Engineer: The target is a helix-turn-helix transcriptional regulator from the Terrabacteria group.

Target sequence: MHYGQVIKAKRQAQSLSSQKLADILGINRSALCLYETGKRNVSKNHAKIMENYINGRYDIAIRDMLLSNLRKKYEHLTGRKGLEFWE

Starting nanobody, numbered sequentially along the chain: QVQLVESGGGLVQAGDSLRLSCAASGRTASILTMGWFRQALGKEREFVAVIFWGSGSTYYTDSVKGRFTISRDNAKNTVYLQMNSLKPEDTAVYYCARVLFADADRPPDDDDADYWGQGTQVTVSS

This is the structural model for those sequences.
Amino acid sequence: MHYGQVIKAKRQAQSLSSQKLADILGINRSALCLYETGKRNVSKNHAKIMENYINGRYDIAIRDMLLSNLRKKYEHLTGRKGLEFWE
Amino acid sequence: QVQLVESGGGLVQAGDSLRLSCAASGRTASILTMGWFRQALGKEREFVAVIFWGSGSTYYTDSVKGRFTISRDNAKNTVYLQMNSLKPEDTAVYYCARVLFADADRPPDDDDADYWGQGTQVTVSS
Repeated sequence: MHYGQVIKAKRQAQSLSSQKLADILGINRSALCLYETGKRNVSKNHAKIMENYINGRYDIAIRDMLLSNLRKKYEHLTGRKGLEFWE
Repeated sequence: QVQLVESGGGLVQAGDSLRLSCAASGRTASILTMGWFRQALGKEREFVAVIFWGSGSTYYTDSVKGRFTISRDNAKNTVYLQMNSLKPEDTAVYYCARVLFADADRPPDDDDADYWGQGTQVTVSS
């Protein structure tokens, strides 16, 4: 299994679109897609950030964003204050 | 992709307060966490404070706990550092950074940030 397959599997497990992950990582979606399919080797400029993503170094920050978005959606749909999702 | 501009630095006396601002522009959707680092003359750049953009949870290096407060205004894409009870040891260039990694149990380092401002000088005289 090459690095691109690991990246795609993780992104899908986190329910992130390719565009959302590309935005988070600060890279073009097309570059991310080529990395995920193995059609392009990860460039030196992107290697550190992709490695950090795979190694889970961004997972807390991604979870914070996803929970914050869910809390805002809950508050919008129900009119009630959401719960604090982490401590 | 993200541009960061710090402001608010200056010369103050020990015991004074100062507020730094960092305005973010560009691909601001990539902001998950933002932080402040500082570099004193002849020393390595060190972590000061970080804030999670979603929750507003914050973490600080031990030497500034209780004196510094990081905050954000999501509508303005701006992060602030309120620095109270300043000491000469706080003299440094202060950098705003986008932090792609923040662990509550381990402070961020330079490798966890990929966009940096140009820095703003804070000088605290005794």

Analyst: Every structure and binding effect here is a prediction, with no measurement behind it.

Engineer: For the first trial, does T33I/G54S push the binder's affinity up or down?

Analyst: Up, by a large predicted margin. The starting design has no reliable docked position. Now the binder's Ile33, in CDR1, packs against target Ala61, while Ser54, in CDR2, rests on target Met65 and hydrogen-bonds through its backbone to Ser68. Greasier isoleucine may suit that nonpolar helix face, though either substitution could be responsible. This becomes the parent sequence, against which trials are judged until one beats it.

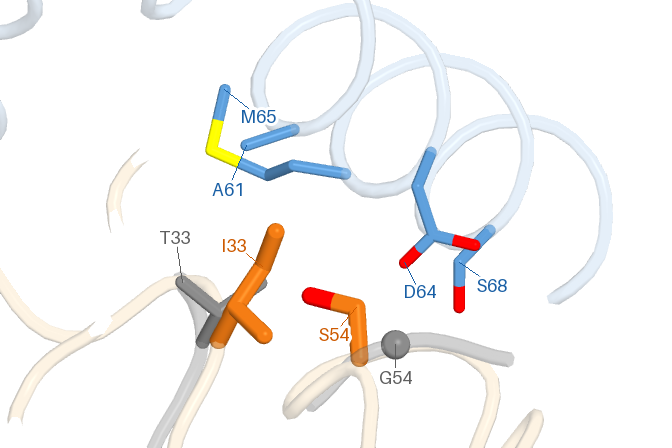
T33I/G54S is shown near target Ala61, Asp64, Met65 and Ser68, with old side chains gray, new ones orange and target residues blue. In every panel, a dashed line is a polar contact in that particular model; the text follows the consensus of the predictions, so the two can differ.

Engineer: I'm tempted to drop L100V/D112T. Would I miss a better binder?

Analyst: No, drop it; predicted binding declines steeply. In CDR3, valine keeps leucine's contact with target Tyr58, but neutral threonine cannot replace Asp112's salt bridge to target Arg57. The binder's Asp111, Arg27 and Ser30 also lose hydrogen bonds. The missing charge pair is a plausible cause.

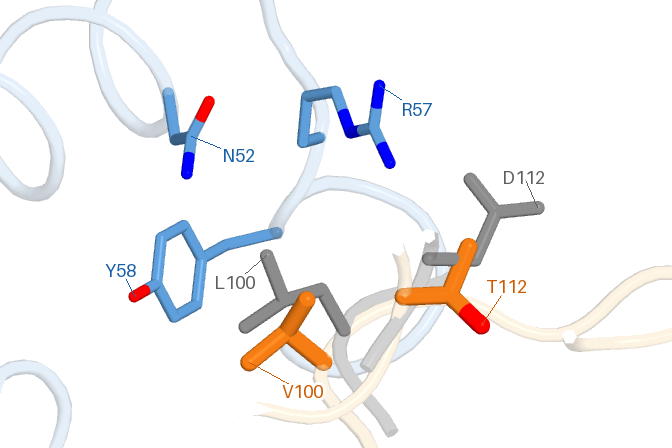
L100V/D112T is shown near target Asn52, Arg57 and Tyr58.

Engineer: With R27L/L32N, would the complex be more or less stable?

Analyst: Much less stable, in the prediction, with no dependable pose. In the parent's CDR1, Arg27 hydrogen-bonds to the target loop at Gly26 and Asn28, and Leu32 packs against target Ile24, Ala61, Ile62 and Met65. The swaps remove a hydrogen-bonding side chain and offer that oily patch a polar amide, both probably unfavorable.

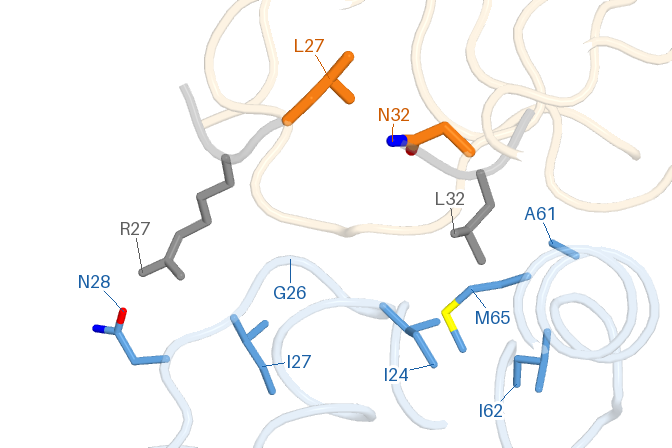
R27L/L32N is shown near target Ile24, Gly26, Asn28, Ala61, Ile62 and Met65.

Engineer: Evaluate S30T/L32I/S55V/D111I: better binder, worse or equivalent?

Analyst: A far worse binder, as modelled, with no settled placement. In the parent, Ser30 contacts target Asp23 and Ile24, Ser55 hydrogen-bonds to target Asp64, and Asp111's backbone bonds to target Arg57. Valine lacks serine's hydroxyl and isoleucine reshapes the packing at 32, but the four effects cannot be separated.

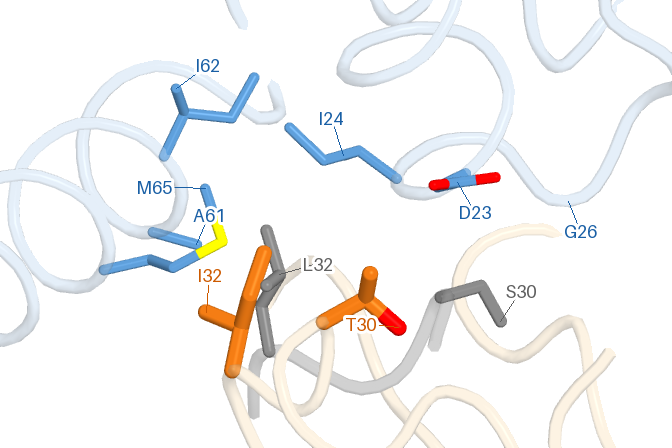
S30T and L32I are shown near target Asp23, Ile24, Ala61, Ile62 and Met65.

Engineer: Thinking about L32F/S55T/L100Y/D114L. Worth it?

Analyst: Probably not; binding is predicted to fall sharply, and the docking becomes uncertain. Rings replace the leucines that meet the target's oily patch and its Tyr58, and may be too bulky. Threonine retains the hydroxyl at 55, and the binder's Asp114 has no consistent contact to lose.

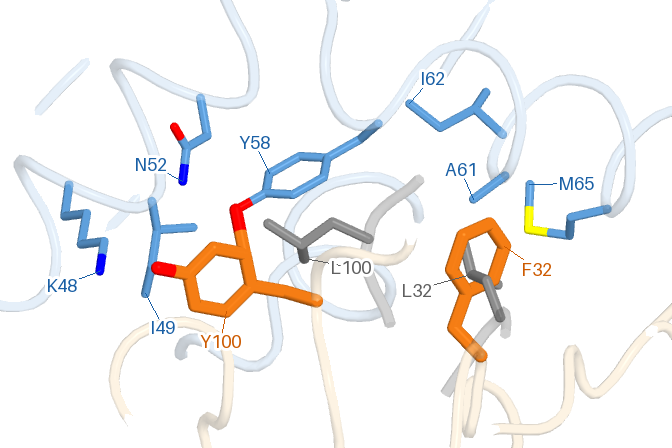
L32F and L100Y are shown near target Asn52, Tyr58, Ala61, Ile62 and Met65.

Engineer: What's your opinion of L32V/S55R: affinity up or down?

Analyst: Far down, the prediction says, without a credible pose. Valine may be too short to cover the patch that binder Leu32 reaches. Arginine looks complementary to target Asp64, but may not fit where little Ser55 bonds to it.

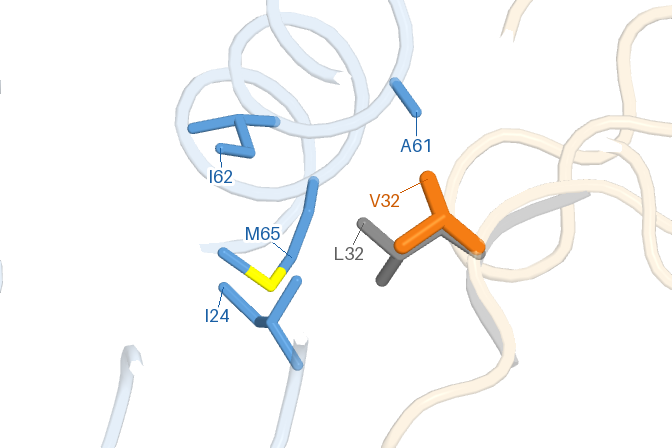
L32V, overlaid on the parent's pose, is shown near target Ile24, Ala61, Ile62 and Met65.

Engineer: Would leaving S30G/S55T off the panel cost me a better binder?

Analyst: No, predicted binding declines. Binder Thr55 keeps serine's hydrogen bonds to target Asp64 and adds packing, while Gly30 gives up most contact with target Asp23 and Ile24. Elsewhere, the binder's Arg27 trades its bonds to target Gly26 and Asn28 for a salt bridge to Asp23, and its Ala29 and Arg98 gain hydrogen bonds. These contacts don't explain the decline.

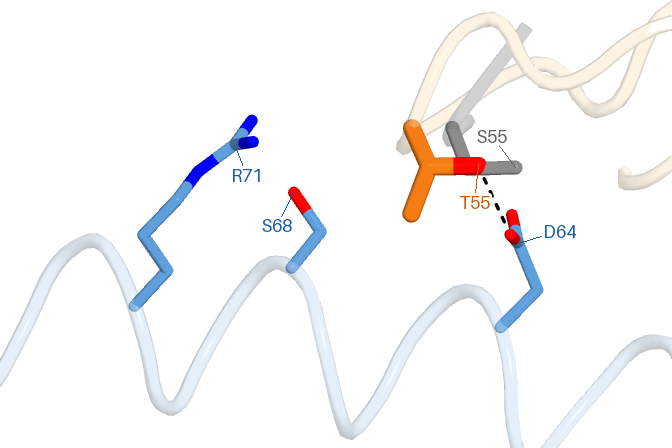
S55T is shown near target Asp64, Ser68 and Arg71.

Engineer: If S30G/L100I goes in, is the complex more or less stable?

Analyst: More stable, by prediction, so this becomes the parent sequence. Binder Ile100 packs on target Tyr58 as leucine does. Gly30 again makes little contact, while binder Arg27 pairs with target Asp23 and bonds to Ala22's backbone, and binder Ala29's backbone bonds to target Lys20. Glycine may let CDR1 resettle. Since both trials share S30G, the difference from the last lies in having Ser55, Ile100 or both.

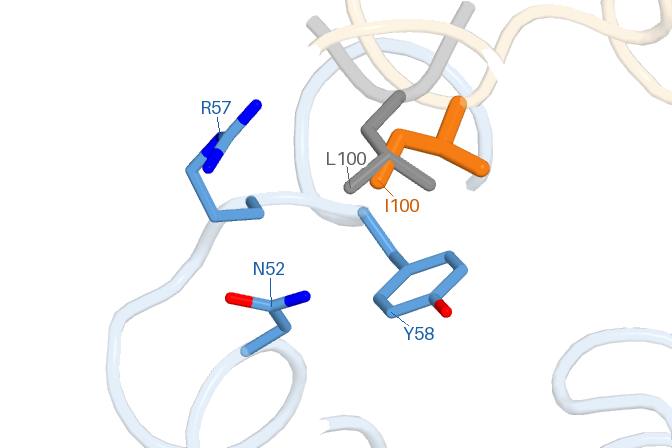
L100I is shown near target Asn52, Arg57 and Tyr58.

Engineer: How do you rate A29Y/L32M: better, worse or equivalent?

Analyst: A worse binder, as computed. Binder Tyr29 keeps alanine's backbone bond to target Lys20 and its packing on Asp23, and Met32 touches the same residues as leucine. The contacts offer no explanation.

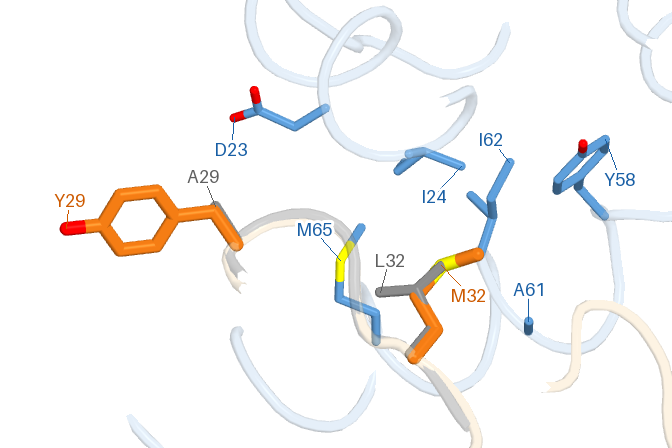
A29Y/L32M is shown near target Asp23, Ile24, Ala61, Ile62 and Met65.

Engineer: Is R27Y/S54D/S55N/D112Q worth it?

Analyst: Probably not; a large loss is predicted, with no trustworthy pose. The binder gives up the charges that pair Arg27 with target Asp23 and Asp112 with target Arg57. Both serines facing the target helix from Asp64 to Ser68 also go. Any of these could matter.

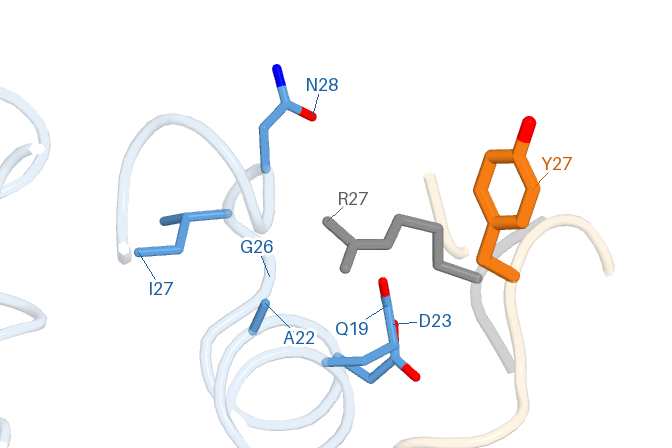
R27Y, overlaid on the parent's pose, is shown near target Ala22, Asp23, Gly26 and Ile27.

Engineer: Which way does G30S/F52P/S54G/I100L push affinity?

Analyst: Sharply down, as predicted, with no clear docked position. Three substitutions restore starting residues, undoing parts of earlier gains. The other removes binder Phe52's ring from target Ile60 and Asp64, and proline may also distort CDR2.

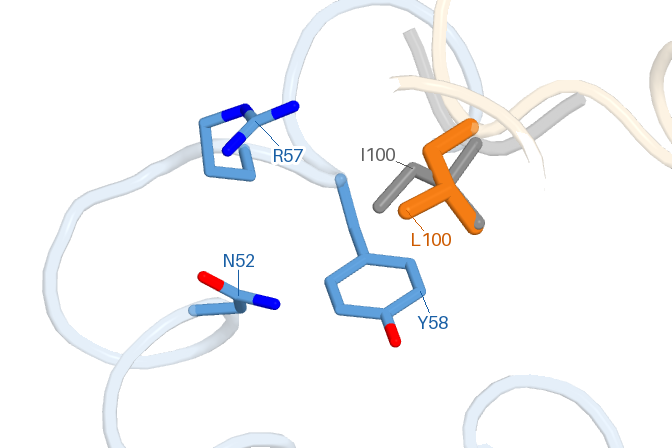
I100L, overlaid on the parent's pose, is shown near target Asn52, Arg57 and Tyr58.

Engineer: I'm inclined to drop L32M/S54Y. Would I miss a better binder?

Analyst: No, it is predicted to bind about the same, so the parent stays. Binder Met32 loses target Met65 but keeps the rest of the patch. Tyr54 still packs on Met65, and bonds to target Lys20 instead of Ser68, while binder Arg27 loses its bond to target Ala22. Both substitutions seem tolerable, though their effects could cancel.

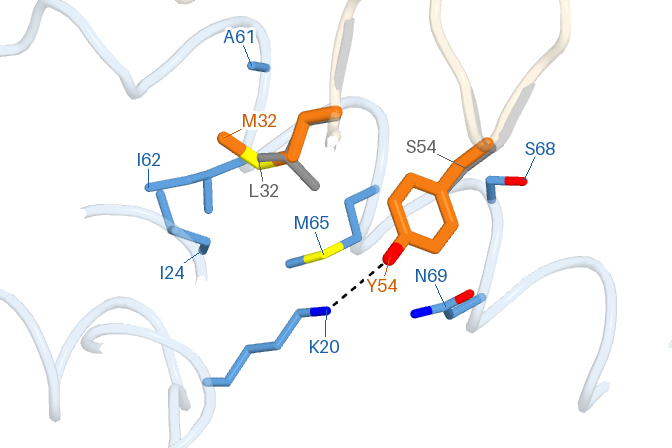
L32M/S54Y is shown near target Lys20, Ile24, Ala61, Ile62, Met65 and Ser68.

Engineer: Would L32Y/S54D/S55D/F101L make the complex more or less stable?

Analyst: Far less stable, in the model, and its arrangement is unresolved. Two new aspartates replace serines near target Asp64, inviting repulsion. Tyrosine may crowd the patch under binder Leu32, and Phe101's ring no longer lies on target Ile60.

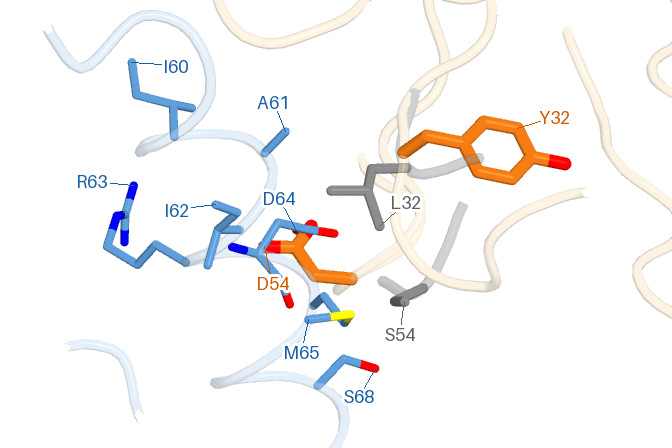
L32Y and S54D, overlaid on the parent's pose, are shown near target Ala61, Ile62, Asp64, Met65 and Ser68.

Engineer: Evaluate S57R/F101Y/D105Y/D109R: better, worse or equivalent?

Analyst: A better binder by prediction, and the new parent sequence. Binder Tyr101 keeps phenylalanine's packing on target Ile60 and adds target Arg57, although binder Asp103 loosens from Ile60. The binder's own Arg57 only grazes target Asp64, as serine does, and positions 105 and 109 make no steady contact before or after. Tyrosine's extra packing may help, as may the shift in charge, but neither is isolated.

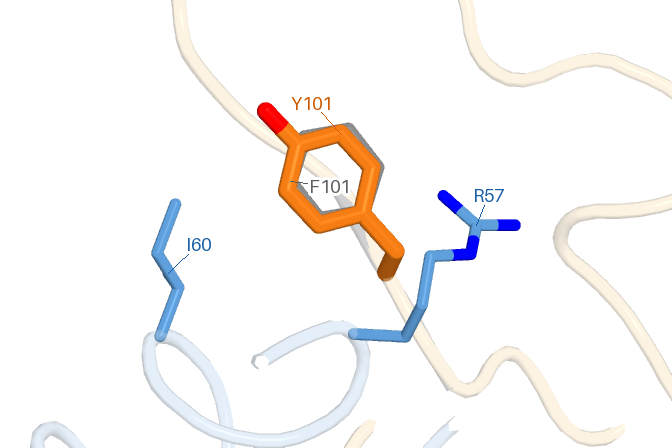
F101Y is shown near target Arg57 and Ile60.

Engineer: Thinking about R57N/D103F for the binder. Worth it?

Analyst: Probably not; predicted binding drops a long way. Binder position 57 still only brushes target Asp64. Phe103 packs on target Arg57, whereas aspartate skims Ile60. Meanwhile binder Tyr101 leaves Ile60 for target Asn52 and Tyr58, and Asp111 loses its backbone bond to target Arg57. The new ring may push CDR3 out of a better arrangement.

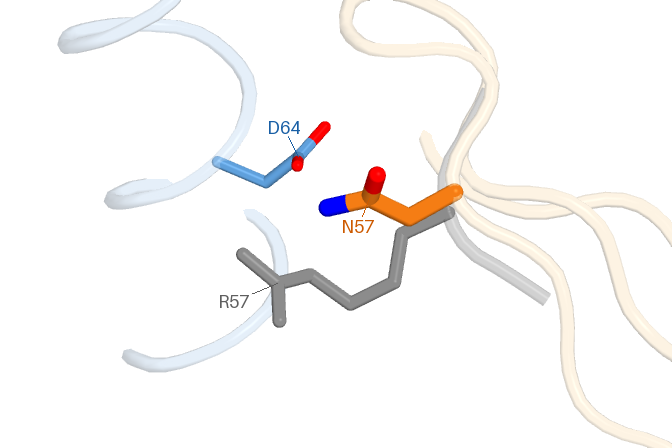
The binder's R57N is shown near target Asp64.

Engineer: Do you expect S55N/Y101I to move affinity up or down?

Analyst: Down, heavily, and the predicted pose becomes unreliable. Asparagine may not reproduce binder Ser55's bonds to target Asp64, and isoleucine lacks the flat ring that Tyr101 lays against target Arg57 and Ile60.

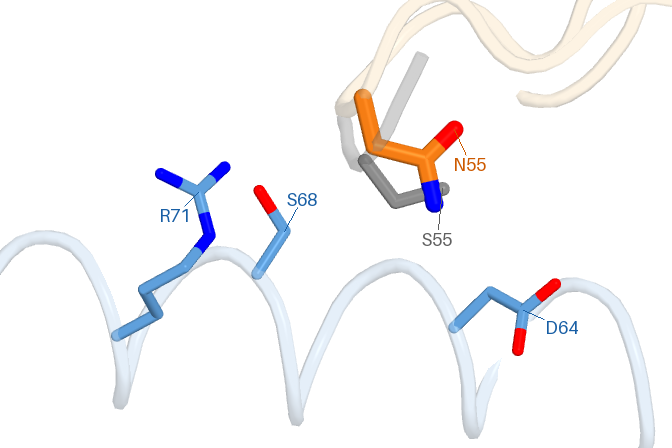
S55N is shown near target Asp64, Ser68 and Arg71.

Engineer: If I drop R27N/L32I/F52V/R98T, do I miss a better binder?

Analyst: No, drop it; predicted binding falls steeply, with no convincing placement. It removes binder Arg27's salt bridge to target Asp23 and the Arg98 side chain that bonds to target Ile24's backbone. It also alters the packing residues Leu32 and Phe52, so blame cannot be assigned.

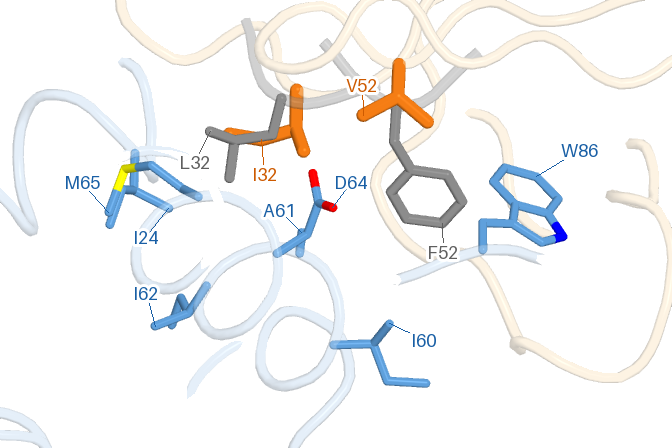
L32I and F52V are shown near target Ile24, Ile60, Ala61, Ile62, Asp64 and Met65.

Engineer: With F52N/S55N, is the complex more or less stable?

Analyst: Much less stable, as computed. Binder Asn52 hydrogen-bonds to target Asp64 but loses phenylalanine's packing there and on Ile60, while Asn55 loses serine's bonds to Asp64. The binder's Ala29 and Leu32 also shed contacts, though Ile100 and Asp114 gain some. New polar bonds apparently cannot replace the fit of the ring and serine.

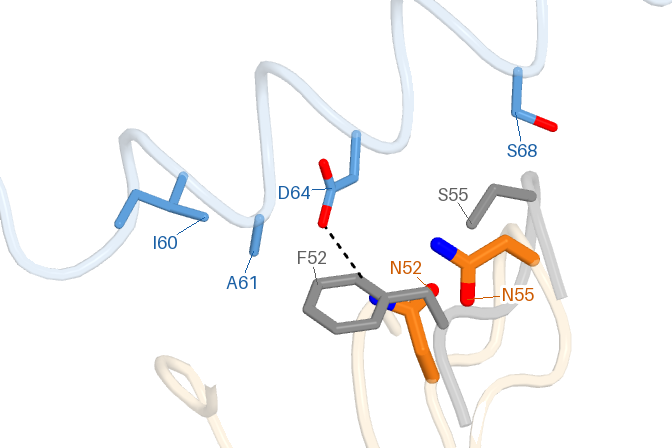
F52N/S55N is shown near target Ile60, Ala61, Asp64 and Ser68.

Engineer: Evaluate D103R/D112Y: better, worse or equivalent?

Analyst: A worse binder, by prediction. Binder position 103 stays marginal to target Ile60, but Tyr112 loses aspartate's salt bridge to target Arg57, and Asp111's backbone bond goes too. Binder Arg106 no longer sits near that like charge, which apparently doesn't compensate. This echoes the trial containing D112T.

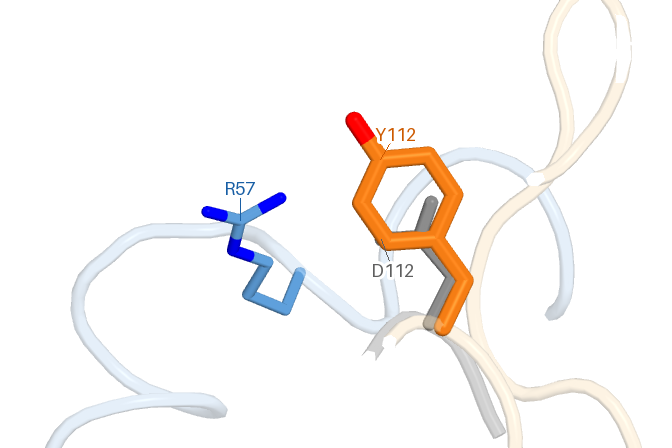
D112Y is shown near target Arg57.

Engineer: Which design comes out on top?

Analyst: The one carrying S30G/T33I/G54S/S57R/L100I/F101Y/D105Y/D109R, with a confidently modelled interface and far better predicted binding than the start.

Final sequence: QVQLVESGGGLVQAGDSLRLSCAASGRTAGILIMGWFRQALGKEREFVAVIFWSSGRTYYTDSVKGRFTISRDNAKNTVYLQMNSLKPEDTAVYYCARVIYADAYRPPRDDDADYWGQGTQVTVSS

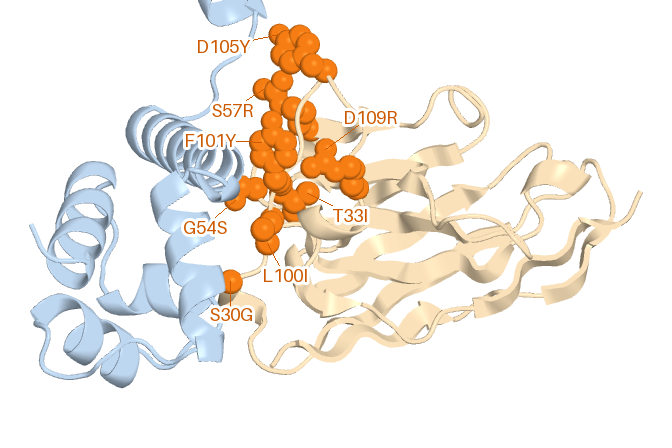
The whole final complex is shown with the target pale blue, the binder pale orange and side chains that differ from the start as orange spheres.

Engineer: What does this target want from a binder?

Analyst: The predictions favor a nonpolar center flanked by charge pairs, though no substitution is tested alone. Binder Leu32 and Ile33 cover the target's Ile24, Ala61, Ile62 and Met65 patch. Rings at binder 52 and 101 meet target Ile60, and Ile100 meets target Tyr58. Binder Arg27 pairs with target Asp23 and Asp112 with target Arg57, while a small Ser55 bonds to target Asp64. Bonds involving backbone atoms add support from binder Ala29, Ser54, Arg98 and Asp111, and glycine at 30 may help CDR1 settle.

The predictions argue against removing either salt bridge, losing those rings, replacing Ser55 or putting acids at binder 54 and 55. At binder 32 they favor leucine, with methionine possibly tolerated; every variant with a polar, aromatic or beta-branched residue there fares far worse.